The target is the CRISPR associated protein Cas6 C-terminal domain-containing protein from Ligilactobacillus ruminis.

Target sequence: MRYRLPILLMLKDQSKEPLLDISYQAKMLSLVKRGLSGTNPELFHKMYDENVQKKFAMSVYFPYSKIENKKIILSSDGPNAVLYFSTADNKLALEFYNAFIWLNHQGVFSFDKNLNCKIGKLSIVNEPVILTEKVLIKTMSPLVVRDDNGRFLSCITDDDVNDYNSALKHITSMKLSGSNLCNLVDGLVISPIRTKKTVIKPFDIFIEATTGIFEINGNPTLIDRMIKEGIGEKCGSFAGLCKVMEKV

Starting minibinder sequence: GLSAPQQLRAKLKNTPPDELSAAFTEFVKDYREKNGDLTDDEVGNLYKVFRKFYPSITAKEFLRLYNAH

Backbone model:
Amino acid sequence: MRYRLPILLMLKDQSKEPLLDISYQAKMLSLVKRGLSGTNPELFHKMYDENVQKKFAMSVYFPYSKIENKKIILSSDGPNAVLYFSTADNKLALEFYNAFIWLNHQGVFSFDKNLNCKIGKLSIVNEPVILTEKVLIKTMSPLVVRDDNGRFLSCITDDDVNDYNSALKHITSMKLSGSNLCNLVDGLVISPIRTKKTVIKPFDIFIEATTGIFEINGNPTLIDRMIKEGIGEKCGSFAGLCKVMEKV
Amino acid sequence: GLSAPQQLRAKLKNTPPDELSAAFTEFVKDYREKNGDLTDDEVGNLYKVFRKFYPSITAKEFLRLYNAH
């Protein structure tokens, strides 16, 4: 299940510039936590106050905005942020649906020190059916992949591919532990088509990650699960959400 | 006008299989000279089109041809 949530960010003080720090993930996560706390506080605690693996992914995109000096200059027109959510778990899909509907019903409320927000109408995103062993994907949020030594990896050139795939297979196997899909991970290969290194700051540290277009080779059911739940680590903190690149 | 993937498709429809790699390299060179650098989406879509004509192409070989001068 995949959701699209429009967000309007508005200045509290019209004499200021409509700026958001490029480390926006913590503020967007606080928004999501507000919705979960309002509808299911026990689930919120279990997911974000405990060190559990997340079975969902999120991204945020800022239509018509500019990035200058580590700031996002927000558009003045229409919704100027869009949150995407994806999961393969029907219970999580229902809980997040309820949280996002509850946020929509709150009207205008404080986002941070300088901004108010208004949550728009939730919509469901139709996902392509995964029927092939070769799927072209584009990141909607950066892929976070960490090796056994705790180093964050990027996948830019052919020289990166072996270490990146070894680390991603390990992460994916851990995420699928106890599932029938776990046995299919050994055949998984991800390849860069048009990628770049990026740096994100979801909390207090800078994390190296990769954005762009990849090809995934593997079992179609495994690929479908990975796209729905998120690829790599930190998926609950605005990483690893991808979309299928559709027909040309 | 035609998109980058549509232009590539038109070129490759008339290309013998043993000339596909050279035709692709020429297309990329000519497109960049006329239009500037391709967007990320355009590169991904070129790969999808090229793969239809050259099903055994790997991502590694595609990138080698894309970056050839």

Nothing here is measured: all structures and effects on binding are computed predictions.

Do the binder replacements R51K and L63V give the target a stronger partner than the incumbent, the best design so far (here, the starting sequence)?

Prediction: No, a much weaker one. In the incumbent, R51 on helix 3 forms a salt bridge with target E215 and rests against target K134, while L63 on helix 4 touches target I193. The mutant cannot be placed reliably on the target, and this pairing alone cannot show which replacement is responsible.

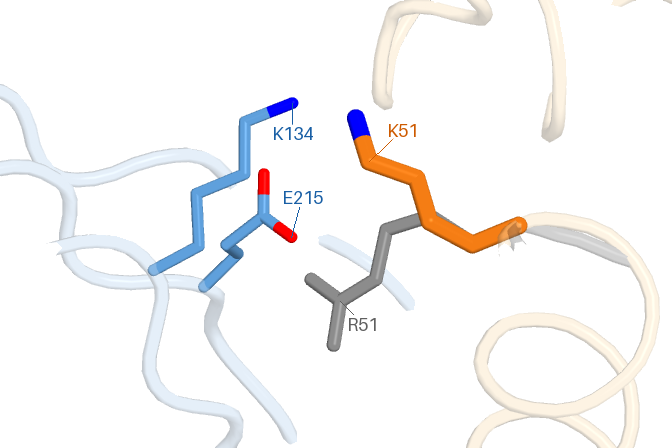
R51K overlaid on the earlier pose, with the old side chain gray, the new one orange, and target K134 and E215 blue. These views use one predicted model apiece and draw its polar contacts as dashes; the text goes by what most predictions agree on, which may be fewer bonds.

Good or bad for binding: R51K by itself?

Prediction: Very bad. This replacement is enough to leave the binding mode uncertain. Lysine keeps the positive charge, so the site beside target E215 and K134 probably needs arginine's longer reach or its flat, hydrogen-bonding guanidinium group.

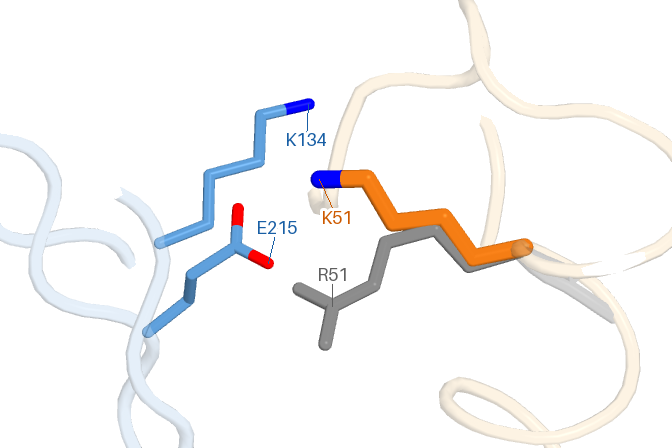
R51K overlaid on the earlier pose, beside target K134 and E215.

Does A59R compromise binding?

Prediction: Yes, severely. Binder A59, on helix 4, only grazes target S191, P192 and I193. With arginine there, no convincing complex forms, perhaps because a long, charged side chain has no room against this strand.

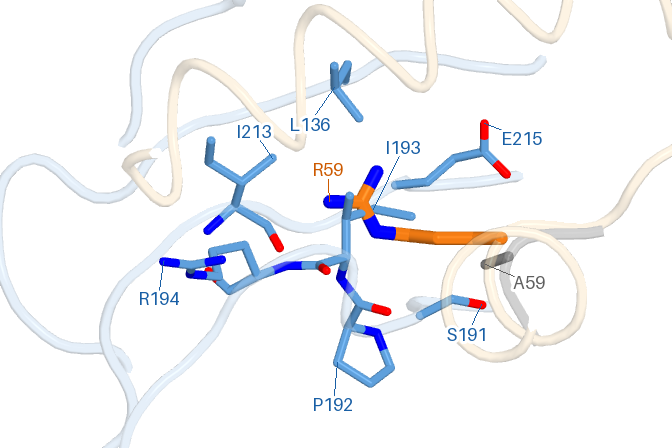
A59R overlaid on the earlier pose, with target residues including S191, P192 and I193.

After I57V and L63V together, does binding to the target go down?

Prediction: No, it goes up sharply. Binder loop residue I57 brushes target K134, whereas V57 makes no lasting contact. V63 still touches target I193, as leucine does, and binder F62 now joins it. Smaller hydrophobic side chains may let helix 4 settle better around that isoleucine, though neither replacement can be credited alone. Both carry forward in the new incumbent.

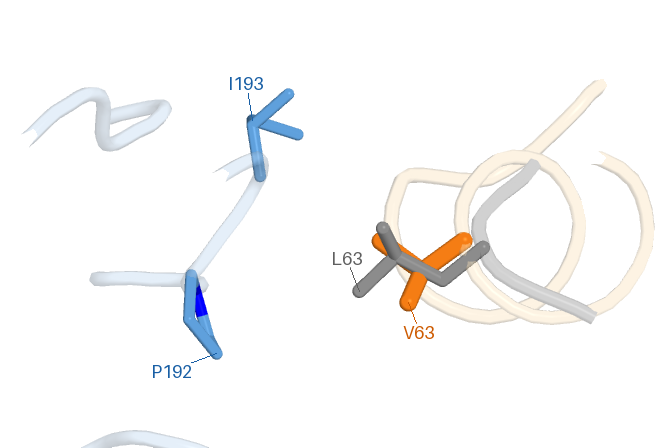
L63V beside target P192 and I193.

Could you check whether D40Y with A59I gives the target a stronger partner than the incumbent?

Prediction: No, a far weaker one. Binder D40, on helix 3, lies against target R194 and forms a salt bridge with it, while A59 skims target S191, I193 and E215. The mutant has no dependable placement. Losing the negative charge, adding bulk, or both could be responsible.

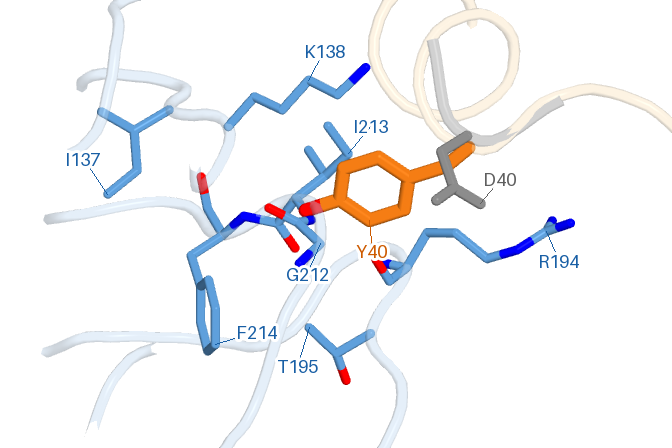
D40Y overlaid on the earlier pose, with target residues including K138, R194 and I213.

Good or bad for binding: L2E with K48R?

Prediction: Neither; binding is about the same. Binder position 2 has no stable contact in either form. On helix 3, K48 touches target L136 and V248 and hydrogen-bonds to the backbone of target M245. R48 instead bonds to the backbone of target E246 and leans on target K247, while binder V49 loses touch with target V248. These exchanges may roughly cancel, and the incumbent stays.

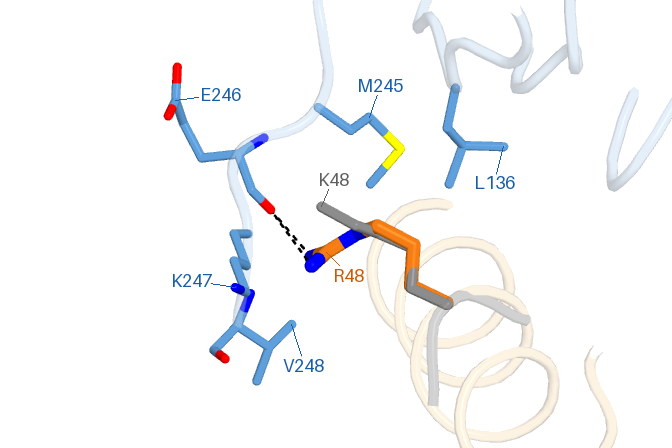
K48R with target L136 and M245 through V248.

Can you tell whether G44Y with A59Y compromises binding?

Prediction: Yes, binding is badly compromised. Binder G44, on helix 3, sits just within reach of target L136, I213 and M245, and A59 also lies close to the target. With tyrosines at both, the complex is uncertain. The rings plausibly hold the helices away from the target's strands.

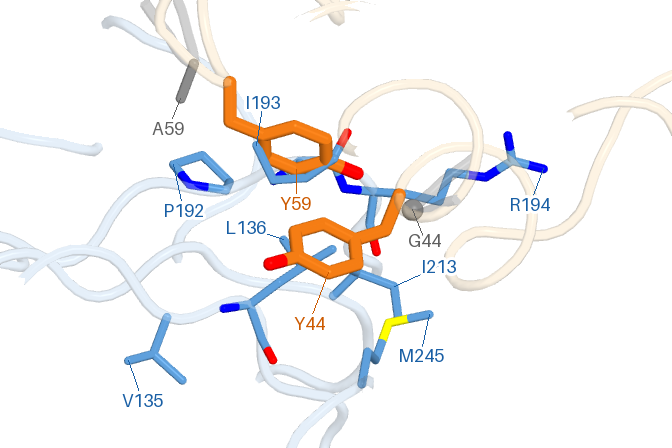
G44Y and A59Y overlaid on the earlier pose, with target residues including L136, I193, I213 and M245.

After the K48L replacement, does binding go down?

Prediction: No, it goes up instead. Leucine gives up lysine's hydrogen bond to the target backbone and its contact with target V248, but nestles against target L136, M245 and E246. The leucine and methionine there offer a greasy surface, which probably suits a hydrophobic side chain better than lysine or arginine. K48L joins I57V and L63V in the incumbent.

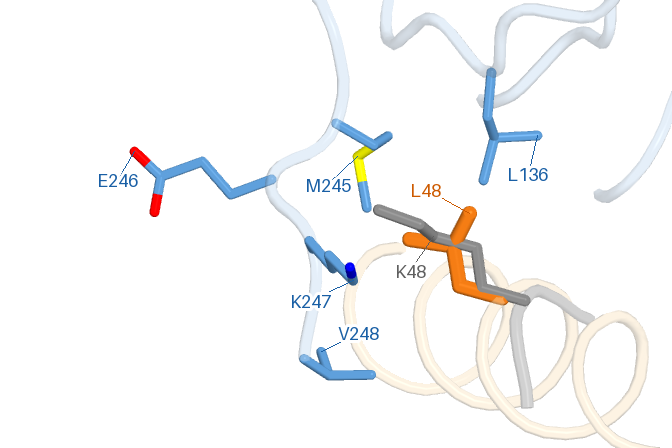
K48L with target L136 and M245 through V248.

Would L38K with V49A give the target a stronger partner than the incumbent?

Prediction: No, a much weaker one. Binder loop position 38 keeps its backbone hydrogen bond to target R194, and position 49, on helix 3, has no persistent contact before or after. Elsewhere, binder Y66 loses its hydrogen bond to target R194. The replaced residues' own contacts do not explain the drop; the binder's internal packing may be disturbed.

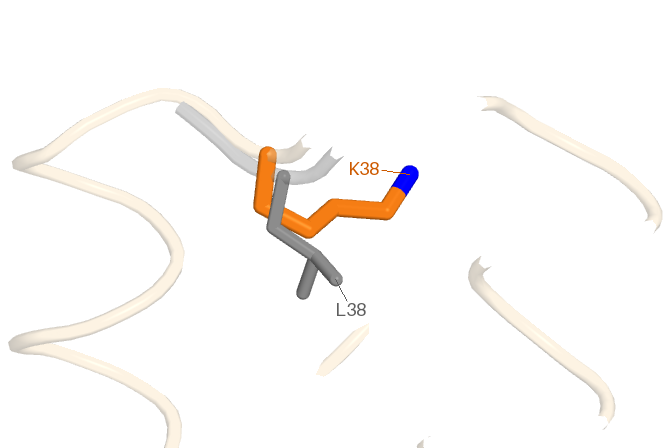
L38K, with no target residue near enough to be drawn.

Good or bad for binding: A59L?

Prediction: Very bad. Alanine's light contact with target S191, I193 and E215 gives way to a complex with no trustworthy arrangement. Leucine is uncharged yet fares poorly, like arginine, which points to size as the likely problem.

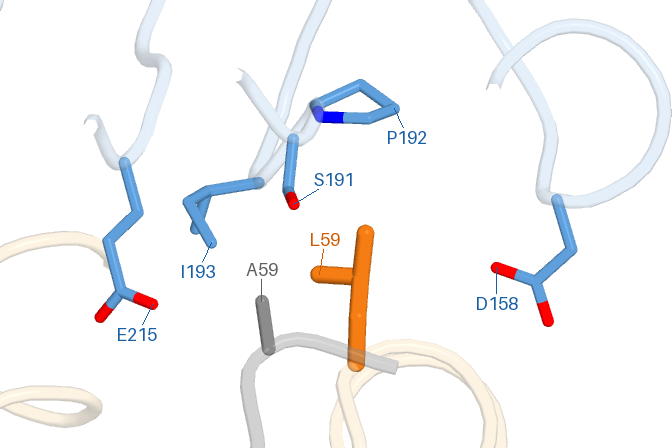
A59L with target D158, S191, P192, I193 and E215.

Do G44L and K52D compromise binding?

Prediction: Yes, greatly. L44 presses against target L136, I213 and M245, which glycine hardly reaches. Further along helix 3, K52 touches target K247 despite their like charges, while D52 makes no regular contact. Adding hydrophobic contact and removing a repulsion sound helpful, but crowding at 44 or the lost contact at 52 may outweigh them.

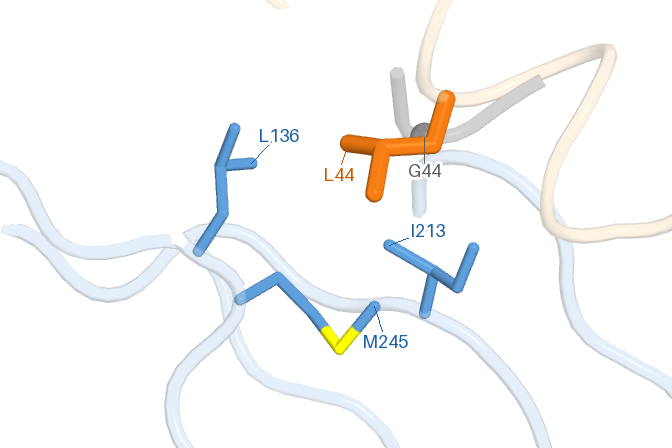
G44L with target L136, I213 and M245.

With V43Y in place, does binding to the target fall?

Prediction: Yes, it falls steeply. Binder V43, on helix 3, rests on target R194. Tyrosine keeps that contact, reaches target I193 and hydrogen-bonds to its backbone, but binder D40 no longer lies snugly against target R194. The ring may disrupt the arrangement around this arginine, costing more than its new contacts return.

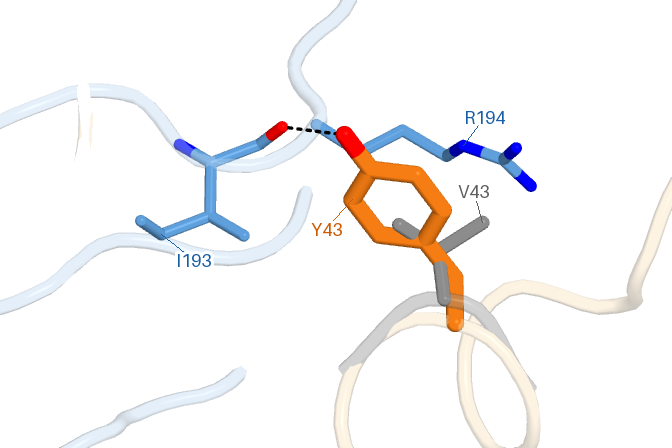
V43Y beside target I193 and R194.

Do G1S and T39S give the target a stronger partner than the incumbent?

Prediction: No, a roughly equivalent one. Both are binder loop positions. Position 1 has no settled contact either way, and S39 grazes target R194 just as threonine does. Such mild changes at the margins probably leave the interface undisturbed, and neither is carried forward.

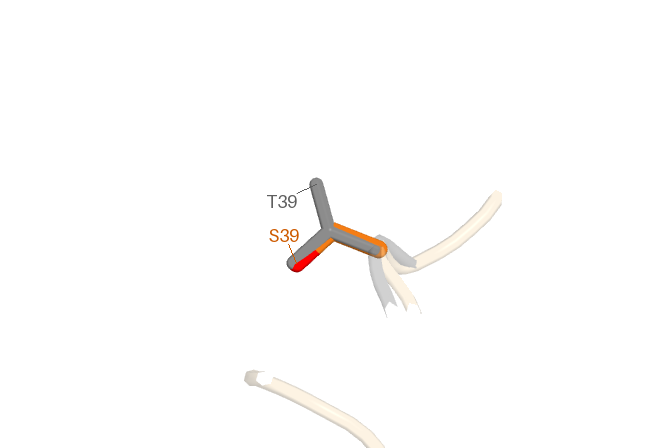
T39S, with no target residue near enough to be drawn.

Good or bad for binding: A59I on its own?

Prediction: Very bad. Isoleucine makes fuller contact than alanine with target S191, I193 and E215, but contact is not the same as fit: its branched side chain probably crowds the spot where helix 4 meets the target. Since A59I is harmful alone, its earlier pairing says little about D40Y.

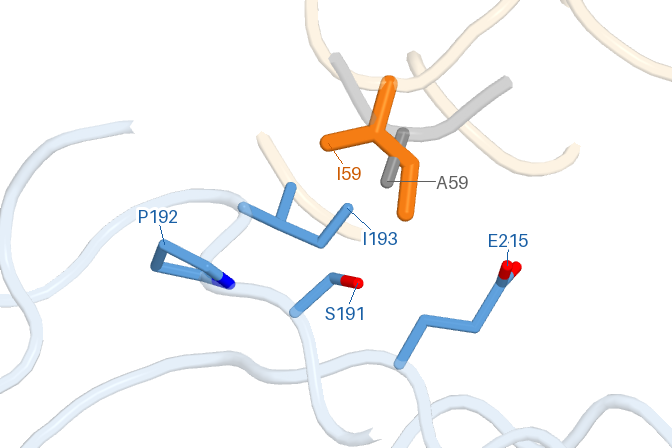
A59I with target S191, P192, I193 and E215.

Does G44M compromise binding?

Prediction: Yes, heavily. Methionine lies against target L136, I213 and M245, turning glycine's faint contacts into substantial ones. It is flexible and chemically matched to this hydrophobic patch, so the loss suggests that helix 3 needs a very close approach here. That reading also fits the mutants carrying tyrosine or leucine at 44.

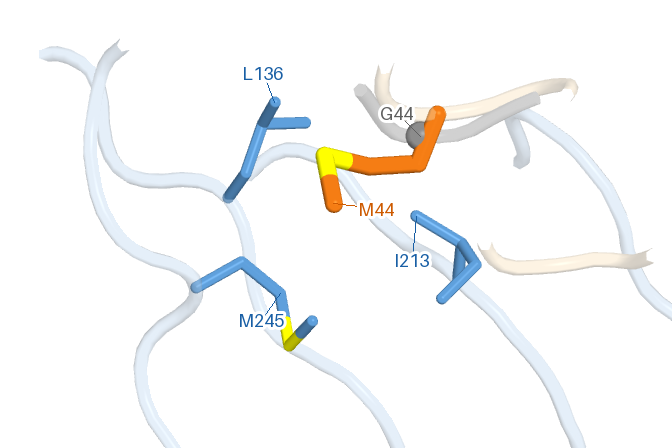
G44M with target L136, I213 and M245.

After R9L and A59R, does binding go down?

Prediction: Yes, a long way. Binder R9, on helix 1, has no sustained contact with the target, while A59 skims target S191, I193 and E215. The mutant finds no reliable docking position. A59R alone is damaging in the starting design, so it is the likelier cause, and the effect of R9L remains unknown.

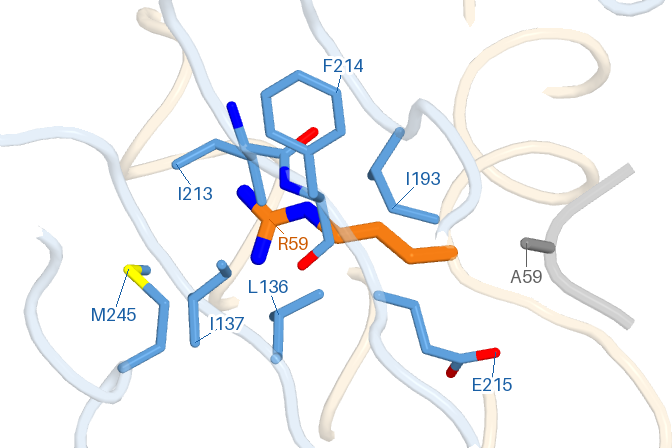
A59R overlaid on the earlier pose, with target residues including L136, I193, I213 and E215.

The best design overall carries I57V, L63V and K48L. It is predicted to bind far better than the starting design, and its interface is modelled with confidence.

Best sequence: GLSAPQQLRAKLKNTPPDELSAAFTEFVKDYREKNGDLTDDEVGNLYLVFRKFYPSVTAKEFVRLYNAH

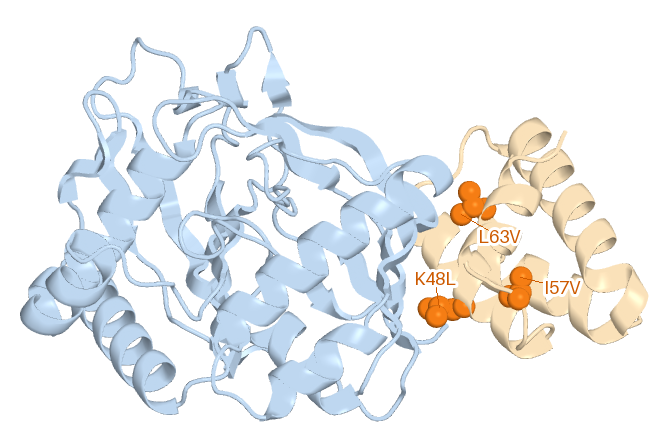
The whole final complex, with the target pale blue, the binder pale orange, and the side chains from K48L, I57V and L63V as orange spheres.

The predictions favor a binder that lays helices 3 and 4 closely against the target's strands, with hydrophobic side chains of moderate size. Leucine at binder position 48 suits target L136 and M245. Valines at 57 and 63 are favored as a pair, with binder V63, F62 and Y47 gathered around target I193.

Among polar contacts, the predictions favor arginine at binder position 51, opposite target E215, where even lysine is a poor substitute. The best model also has salt bridges from binder D40, D41 and K60 to target R194, K138 and D158, respectively. Binder Y47 hydrogen-bonds to target E215, and binder Y66 and the L38 backbone do so to target R194, although these contacts are not tested individually.

Above all, the predictions favor keeping the binder small where it comes close to the target: glycine at 44, alanine at 59 and valine at 43. Avoid extra bulk at these positions, where larger side chains weaken predicted binding even when they add contacts.